Mutations in an antibody Fv against a DUF4351 domain-containing protein

The target is a DUF4351 domain-containing protein from Oscillatoriophycideae.

Target sequence: MQITTSWMRQGIEQGIEQGIEQGIERGIERGIERGIEREKTLILRQLKRKLGEINPALETQIMELSIDDVEALGEALFDFSAVEDLINWLNTLTA

Starting heavy and light chains, each numbered sequentially: VH: QVQLQESGPGLVKPSQTLSLTCSFSGFSFTKPFEYIGWIRQPSGKGLEWLAHIFSKGTIDYNPSLKSRLTISKDTSKNQVSLKITSVTAADTAVYFCARGDLVNINEDSWGQGTLVTVSS VL: DIQMTQSTSSLSASVGDRVTITCRASQSINNYLNWYQQKPGKAVKLLIYWASSLASGVPSRFSGSGSGTDYTLTISSLQQEDFATYFCQQSYITPYTFGQGTKLEIK

This is the structural model for those sequences.
């Protein structure tokens, strides 16, 4: 049996609209999180290509930095020659 | 000045849980690469790293002991705690807490250690 | 686990001597190598980090060298206060393992 009275249809339409709004908000949040994660992963990969393998614990802590700090790292890594340059640069973040 | 001080029970019976506390002062434990960890030394033997906890809460455990270890921090009390479950005589050691930093390595500081004996 | 081996457990020397202590890792540790000094009744003290960098407040007679798996601590002119136990530690991959120590004694 179909149940398409006017007040039932308004209730269904309101539920769909709320579901879409919540889905969009969640999708945008997930998209931003994935974008940040991808950017950090790329910068870390570039860092390792330039410097070789680094301490895995240091990698983990770099991934925990703010996106702004990791982007700054992405710009600074062009000047690095050795792991010591990375360490010295990271030290400036606490200054 | 930076200070770390260990406290513990002194004597623990086999199969019980060993609880240790590291009280620290002279730093706020807020730097992004800063950690506090535990190292132990059985009498006349070498040092064994047990665990680190980072200021942001990330934890690294020694894999051979991971199932028995719990490290935690209480920043409101300036304390880091370690628990070791199901202790045996092999857990008899001097226990040190130590502060380190993956990038500010000169900020390495150790407590003087506390002896824990596991005996029935 | 990365095994750290100090082949000498005890070493006798006189004040003024040049002393070397060696440490070998079971695999490459990329210069993530620390040297520590332990004296009875005192806090353990960091001497050298990154294999060769001198920690703050450590006398310049201490130096570190090496790469890959083989590392050395050198004391260029031994002083009375240098008689202690010395440990290497790798800080590359967990667990952060230590050598068994080398006790430096007065000859």
């Amino acid at each position: 049996m179909q149940i398409t009275t006017s007040w039932m249809r308004q209730g269904i339409e309101q539920g769909i609209e709320q579901g879409i709004e919540q889905g969009i908000e969640r999708g945008i949040e997930r998209g931003i999180e994935r974008g940040i994660e991808r950017e950090k992963t790329l910068i870390l990969r570039q860092l390792k290509r330039k410097l070789g393998e680094i301490n895995p614990a240091l990698e983990t802590q770099i991934m925990e930095l703010s996106i702004d700090d990791v982007e700054a790292l992405g710009e600074a890594l062009f000047d690095f020659s050795a792991v010591e340059d990375l360490i010295n640069w990271l030290n400036t973040l606490t200054a | 000045q930076v200070q770390l001080q260990e406290s513990g029970p002194g004597l623990v019976k086999p199969s019980q849980t060993l609880s240790l506390t590291c009280s620290f002062s002279g730093f706020s434990f807020t730097k992004p690469f800063e950690y506090i960890g535990w190292i132990r030394q059985p009498s006349g033997k070498g040092l064994e790293w047990l665990a680190h906890i980072f200021s942001k809460g990330t934890i690294d455990y020694n894999p051979s002991l991971k199932s028995r270890l719990t490290i935690s921090k209480d920043t409101s009390k300036n304390q880091v705690s370690l628990k070791i479950t199901s202790v045996t005589a092999a857990d008899t050691a001097v226990y040190f807490c130590a502060r380190g930093d993956l990038v500010n390595i000169n900020e390495d500081s150790w407590g003087q250690g506390t002896l824990v004996t596991v005996s029935s | 686990d990365i095994q750290m081996t100090q082949s000498t457990s005890s070493l006798s020397a006189s004040v003024g001597d040049r002393v070397t202590i060696t440490c070998r890792a079971s695999q490459s540790i990329n210069n993530y190598l620390n040297w520590y000094q332990q004296k009875p009744g005192k806090a353990v003290k960091l001497l050298i980090y990154w294999a060769s960098s001198l920690a703050s407040g450590v006398p310049s007679r201490f130096s570190g060298s090496g790469s890959g798996t083989d590392y050395t601590l050198t004391i260029s002119s031994l002083q009375q206060e240098d008689f202690a136990t010395y440990f290497c530690q790798q800080s590359y991959i967990t667990p952060y393992t230590f050598g068994q120590g080398t006790k430096l004694e007065i000859k």

All structures and binding outcomes described here are computational predictions, not measured results.

The first mutant combines heavy L102N and V103F with light Y92I, and it scores far below the starting design. Originally, heavy Leu102 rests against target Ala57 and Leu58, heavy Val103 meets target Ile87, Leu90 and Asn91, and light Tyr92 only grazes the target loop from Glu53 to Pro56. The mutant cannot be placed reliably on the target, so its contacts are unknown. A polar amide at heavy 102 or a bulky ring at heavy 103 may suit these largely nonpolar helix surfaces poorly. The starting sequence remains the working design.

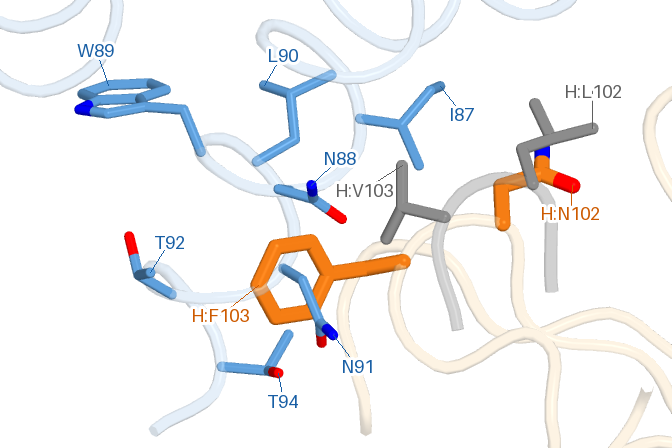
Heavy L102N and V103F overlaid on the earlier pose near target Ile87, Leu90 and Asn91, with old side chains gray, new ones orange and target residues blue. These views use one predicted model apiece and draw its polar contacts as dashes; only those that persist from model to model count as bonds in the text.

Light Y92W, made alone, is strongly favored by the calculation. Where tyrosine skims the target loop, tryptophan lies against Glu53, Ile54, Asn55 and Pro56 and adds a backbone hydrogen bond to Asn55. The broader indole ring probably covers the loop more fully, outweighing a lost contact between light Trp50 and target Glu84. This mutant becomes the working design.

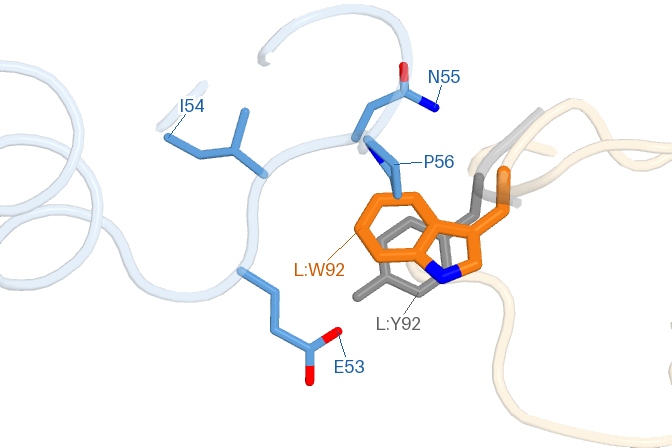
Light Y92W beside target Glu53, Ile54, Asn55 and Pro56.

Pairing heavy F54Y with the reversion light W92Y gives a mutant that scores below the working design. Either ring at heavy 54 contacts target Gln61, but light Tyr92 keeps a firm contact only with target Pro56. Reduced coverage of the loop is the likelier cause, despite small gains elsewhere, and the pair is set aside.

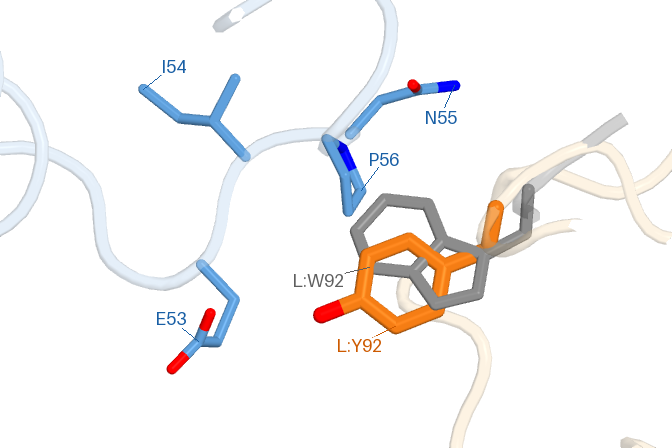
Light W92Y beside target Glu53 through Pro56.

The single mutation light N30F is disfavored. In the working design, light Asn30 forms a hydrogen bond to target Glu53, whereas phenylalanine can only lean against that residue. A large nonpolar ring is probably a poor neighbor for the charged glutamate, and asparagine stays.

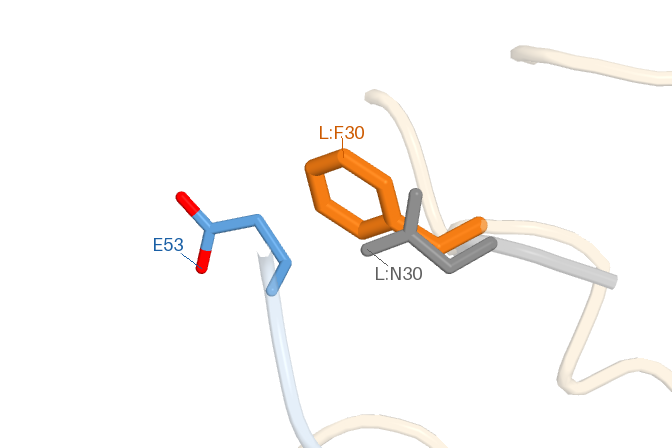
Light N30F next to target Glu53.

Heavy L102W with V103M scores far below the working design. Heavy Leu102 and Val103, both in CDR-H3, normally cover target Ala57, Leu58, Gln61, Ile87, Leu90 and Asn91 between them, but the mutant has no dependable bound arrangement. Both replacements are hydrophobic, which suggests that size and shape matter here as well as nonpolar character. Neither is kept.

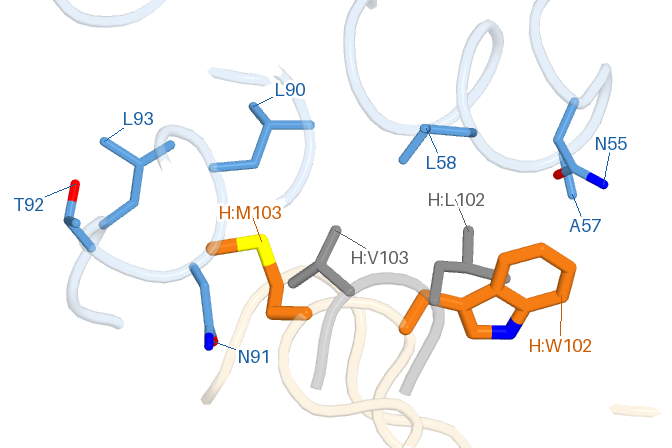
Heavy L102W and V103M overlaid on the earlier pose near target Ala57, Leu58, Leu90 and Asn91.

Heavy P32S and K56N together with light W92A are strongly disfavored. Heavy 32 stays at the fringe of the interface, and heavy 56 exchanges a hydrogen bond to the backbone of target Glu64 for one to Gln61. Light Ala92, with only a methyl side chain, hardly reaches the loop that tryptophan covers, and heavy Leu102 loses target Gln61. Removing the indole probably does most of the damage, although this mutant does not isolate it. The working design is unchanged.

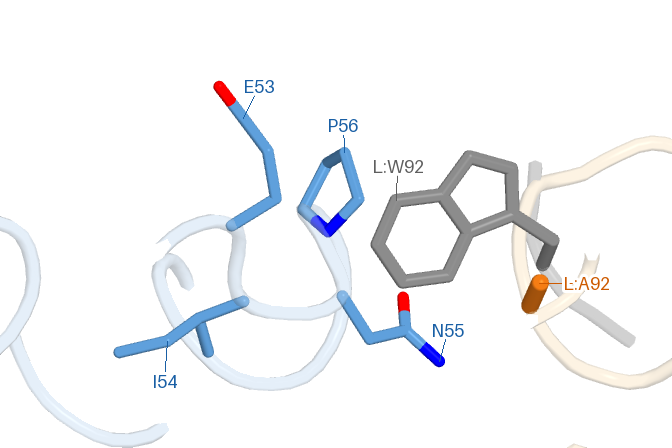
Light W92A beside target Glu53 through Pro56.

A mutant carrying heavy L102F and light Y32S also scores far below the working design. Heavy Phe102 keeps target Ala57 but gives up Leu58 and Gln61, while light Ser32 scarcely reaches target Asn55, against which the tyrosine rests. Neighbors suffer too: heavy Val103 loses target Ile87, and light Trp92 loses its hydrogen bond. A larger side chain can thus make fewer contacts, perhaps because a rigid ring cannot settle where leucine does. Either mutation could be responsible, and both are dropped.

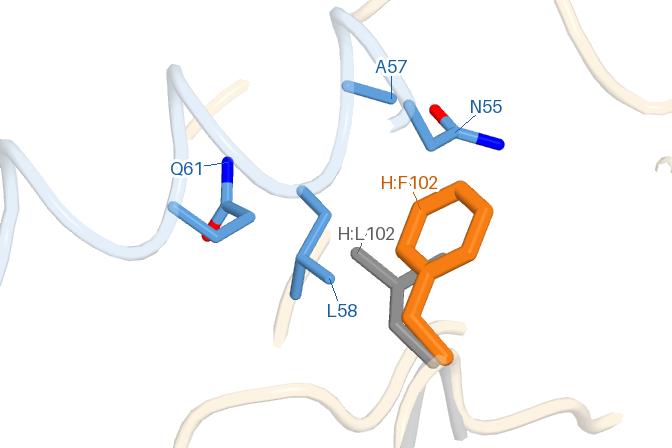
Heavy L102F near target Asn55, Ala57, Leu58 and Gln61.

Heavy E34M with K56A scores above the working design. Heavy 34 has no persistent target contact before or after. At heavy 56, the hydrogen bond from lysine to the backbone of target Glu64 gives way to simple packing of alanine against that residue. These contacts do not readily explain the gain, and neither mutation can be credited alone. Both are carried forward.

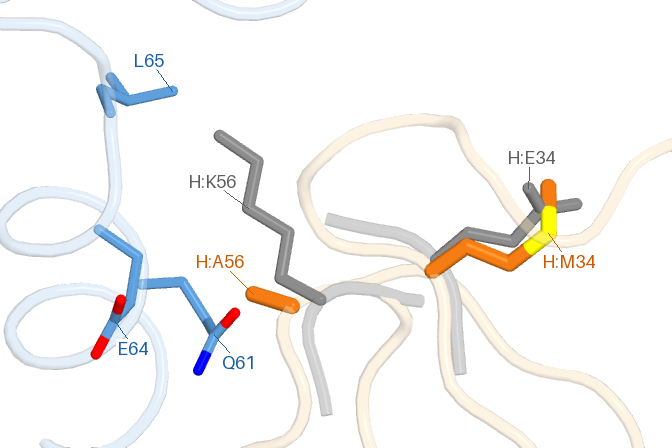
Heavy K56A and E34M with target Gln61, Glu64 and Leu65.

The triple mutant heavy F54Y, V103I and I105P is favored by the calculation. Heavy Tyr54 retains the contact with target Gln61. Heavy Ile103 keeps target Ile87 and Leu90 and adds packing and a backbone hydrogen bond to Asn91. Heavy 105 makes no lasting contact in either form, though proline might stiffen CDR-H3. Elsewhere, heavy Thr58 gains target Glu64 and light Trp50 loses target Ile87. The source of the benefit is uncertain, and all three mutations enter the working design.

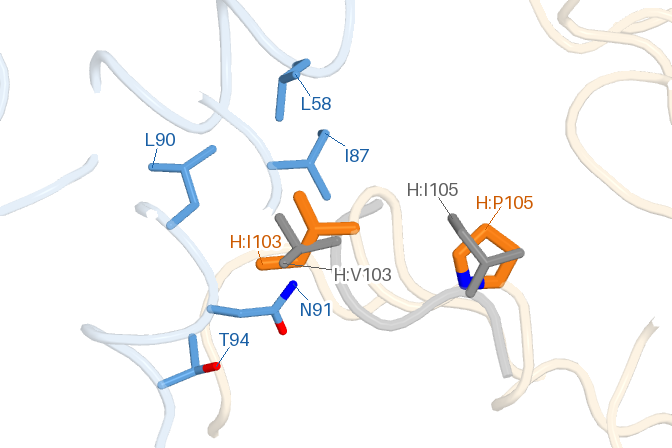
Heavy V103I and I105P with target Ile87, Leu90 and Asn91.

Heavy A56L with T58S scores level with the working design. Leucine contacts target Glu64 as alanine does. Serine preserves the hydrogen bond from heavy 58 to target Gln61 but loses threonine's contact with Glu64. This part of CDR-H2 appears tolerant, and the pair is not adopted.

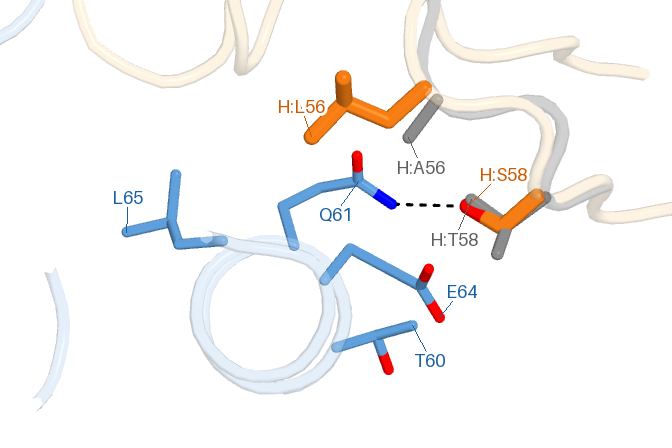
Heavy T58S and A56L near target Gln61 and Glu64.

On its own, heavy F33V is strongly disfavored. Heavy Phe33 spans target Leu58, Gln61, Ile62, Leu65 and Leu90, a mostly hydrophobic helical patch, and valine reaches only Gln61. Heavy Pro32 also loses target Thr94, and heavy Thr58 loses target Gln61 and Glu64. The ring seems to act as an anchor that seats its neighbors, a job for which valine is too short. Phenylalanine is retained.

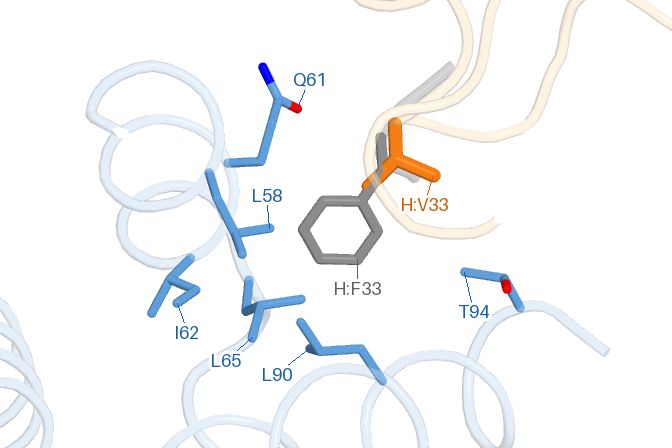
Heavy F33V among target Leu58, Gln61, Ile62, Leu65 and Leu90.

Heavy I103V combined with light W92F scores below the working design. Valine preserves the contacts of isoleucine, although neighboring heavy Asn104 loses its hydrogen bond to target Asn91. Light Phe92 still touches target Glu53 and Asn55 but loses Ile54 and the backbone hydrogen bond. As with tyrosine, the smaller ring is the probable weakness, and neither mutation is kept.

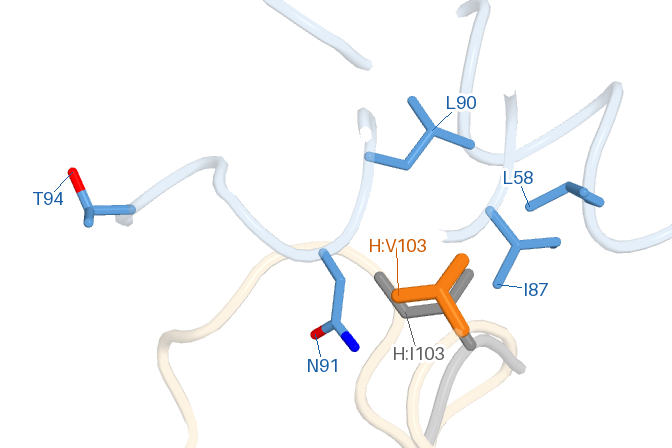
Heavy I103V near target Ile87, Leu90 and Asn91.

Together, heavy F29L, P32L and I103V are neither favored nor disfavored. Heavy 29 remains out of steady contact, and heavy Leu32 keeps target Leu65 while trading Thr94 for Leu93. Heavy Val103 again matches the contacts of isoleucine. Heavy Phe33 loses target Ile62 and heavy Asn104 loses its hydrogen bond, so those interactions may be dispensable, unless other changes compensate. The working design stands.

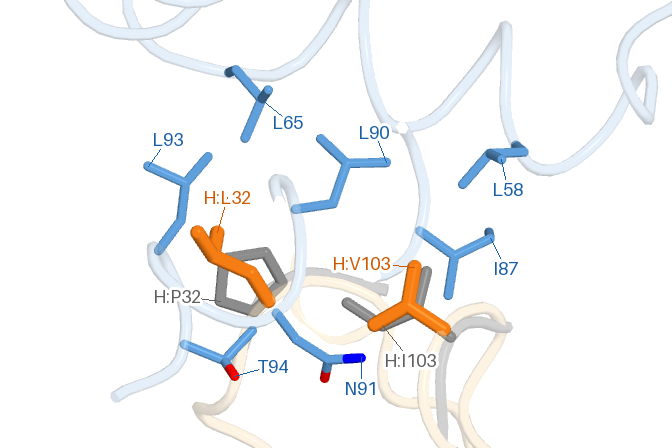
Heavy I103V and P32L with target Leu65, Ile87, Leu90, Leu93 and Thr94.

Heavy K31L with light Y32H and W92Y scores far below the working design. Heavy Lys31 only brushes target Thr94, whereas light Tyr32 and Trp92 both press on target Asn55. The calculation finds no trustworthy placement for the mutant. Shrinking both rings at once plausibly undermines the hold on the target loop, but there are no new contacts to confirm this. All three mutations are discarded.

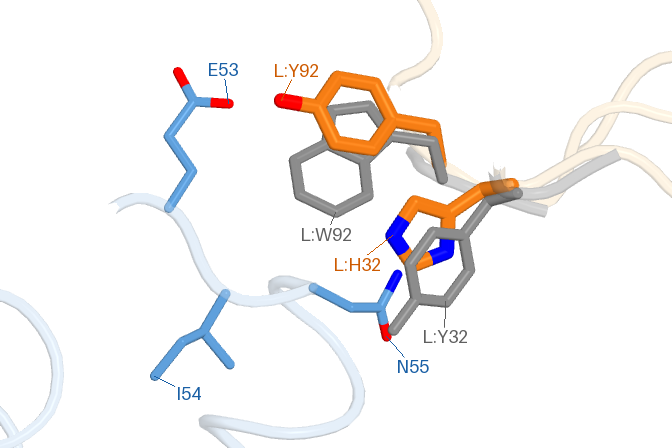
Light W92Y and Y32H overlaid on the earlier pose beside target Glu53, Ile54 and Asn55.

Light Y32W alone scores about the same as the working design. Tryptophan takes over the contact with target Asn55, while light Trp50 regains target Ile87 and light Trp92 loses its backbone hydrogen bond. Either large aromatic residue appears adequate at light 32, and tyrosine stays.

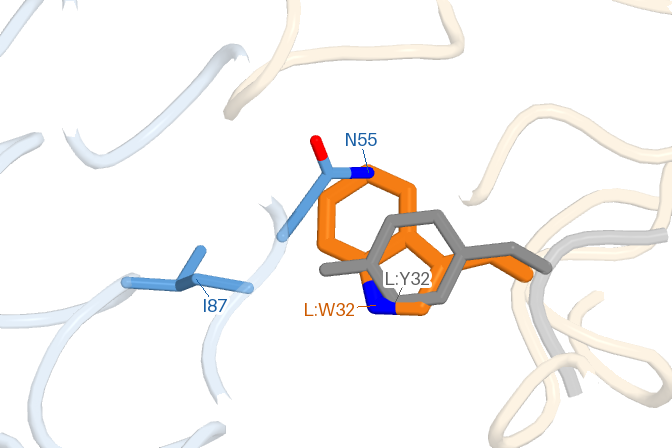
Light Y32W with target Asn55 and Ile87.

The pair heavy F33K and T58Y is heavily disfavored by the calculation. It removes the ring from the hydrophobic patch and replaces the small threonine beside target Gln61 and Glu64 with a bulky residue. No convincing complex emerges. Burying a charged lysine among leucines and isoleucine is expected to be costly, and the tyrosine may add crowding. Neither is carried forward.

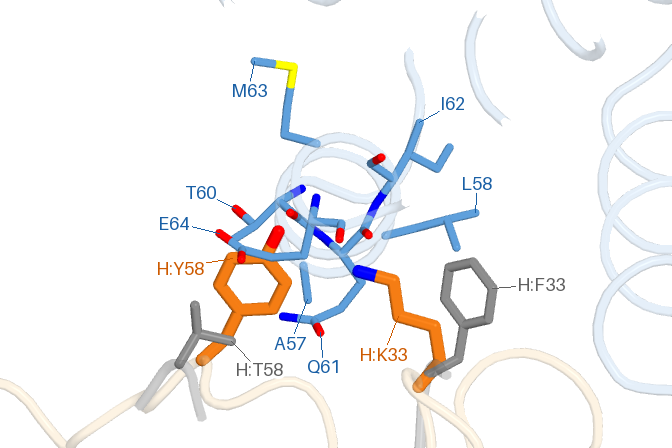
Heavy F33K and T58Y overlaid on the earlier pose near target Leu58, Gln61, Ile62 and Glu64.

With heavy Y54Q and I103F, the mutant scores far below the working design. Heavy Tyr54 ordinarily lies against target Gln61, and heavy Ile103 against target Ile87, Leu90 and Asn91, but the mutant's position is too uncertain to assign contacts. Phenylalanine at heavy 103 may be too bulky, as suspected in the first mutant, though losing the ring at heavy 54 could also matter. The pair is rejected.

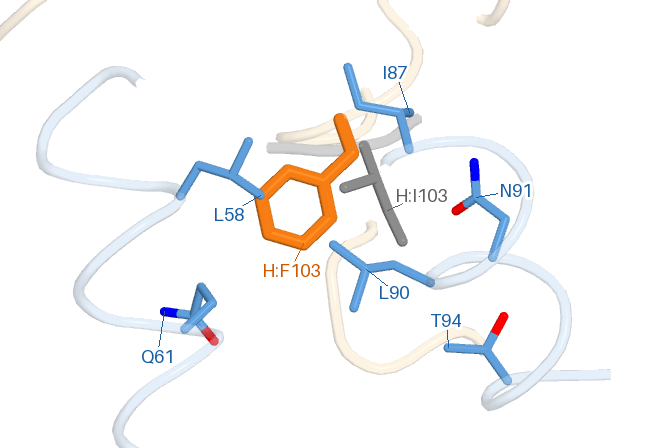
Heavy I103F near target Leu58, Ile87, Leu90 and Asn91.

Heavy I103V with light N30S scores on a par with the working design. Valine keeps the same packing partners, but the hydrogen bonds from heavy 103 and 104 to target Asn91 disappear. Light Ser30 loses the bond to target Glu53 and only just reaches it. New contacts from heavy Pro32 to target Ala95 and light Trp50 to target Ile87 may compensate. The result suggests that light N30F suffers more from its ring than from a missing hydrogen bond. Neither mutation is adopted.

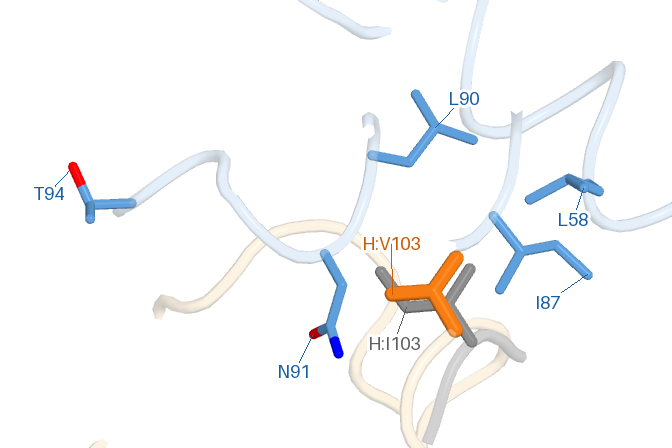
Heavy I103V with target Ile87, Leu90, Asn91 and Thr94.

The best design of the series carries heavy E34M, F54Y, K56A, V103I and I105P together with light Y92W. It scores far above the starting design, and its interface is predicted with confidence.

Its sequence is: VH: QVQLQESGPGLVKPSQTLSLTCSFSGFSFTKPFMYIGWIRQPSGKGLEWLAHIYSAGTIDYNPSLKSRLTISKDTSKNQVSLKITSVTAADTAVYFCARGDLINPNEDSWGQGTLVTVSS VL: DIQMTQSTSSLSASVGDRVTITCRASQSINNYLNWYQQKPGKAVKLLIYWASSLASGVPSRFSGSGSGTDYTLTISSLQQEDFATYFCQQSWITPYTFGQGTKLEIK

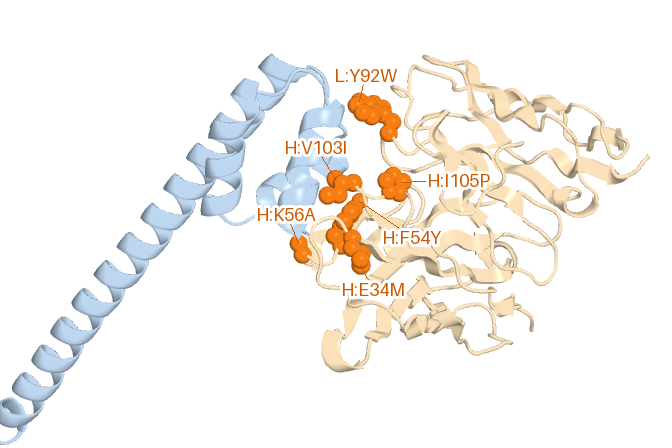
The whole final complex, with the target pale blue, the binder pale orange and side chains that differ from the start shown as orange spheres.

The predictions favor a binder with two aromatic anchors, each supported by a single mutation. Heavy Phe33 covers the helical patch around target Leu58, Ile62, Leu65 and Leu90, and light Trp92 covers the target loop from Glu53 to Asn55, alongside tyrosine or tryptophan at light 32. Evidence from combined mutations also points to medium-sized, branched aliphatic residues in CDR-H3: leucine at heavy 102 against target Ala57 and Leu58, and isoleucine or valine at heavy 103 against target Ile87 and Leu90. Near target Gln61, the highest-scoring designs have an aromatic ring at heavy 54 and a small hydroxyl-bearing residue at heavy 58.

Heavy 32 and 56 accept some variation, and individual hydrogen bonds appear to matter less than well-fitted packing. The calculations argue against a short or charged residue at heavy 33, a smaller residue in place of tryptophan at light 92, and phenylalanine at light 30. Less certainly, they also argue against shrinking light 32 or placing polar or bulky aromatic side chains at heavy 102, or phenylalanine or methionine at heavy 103.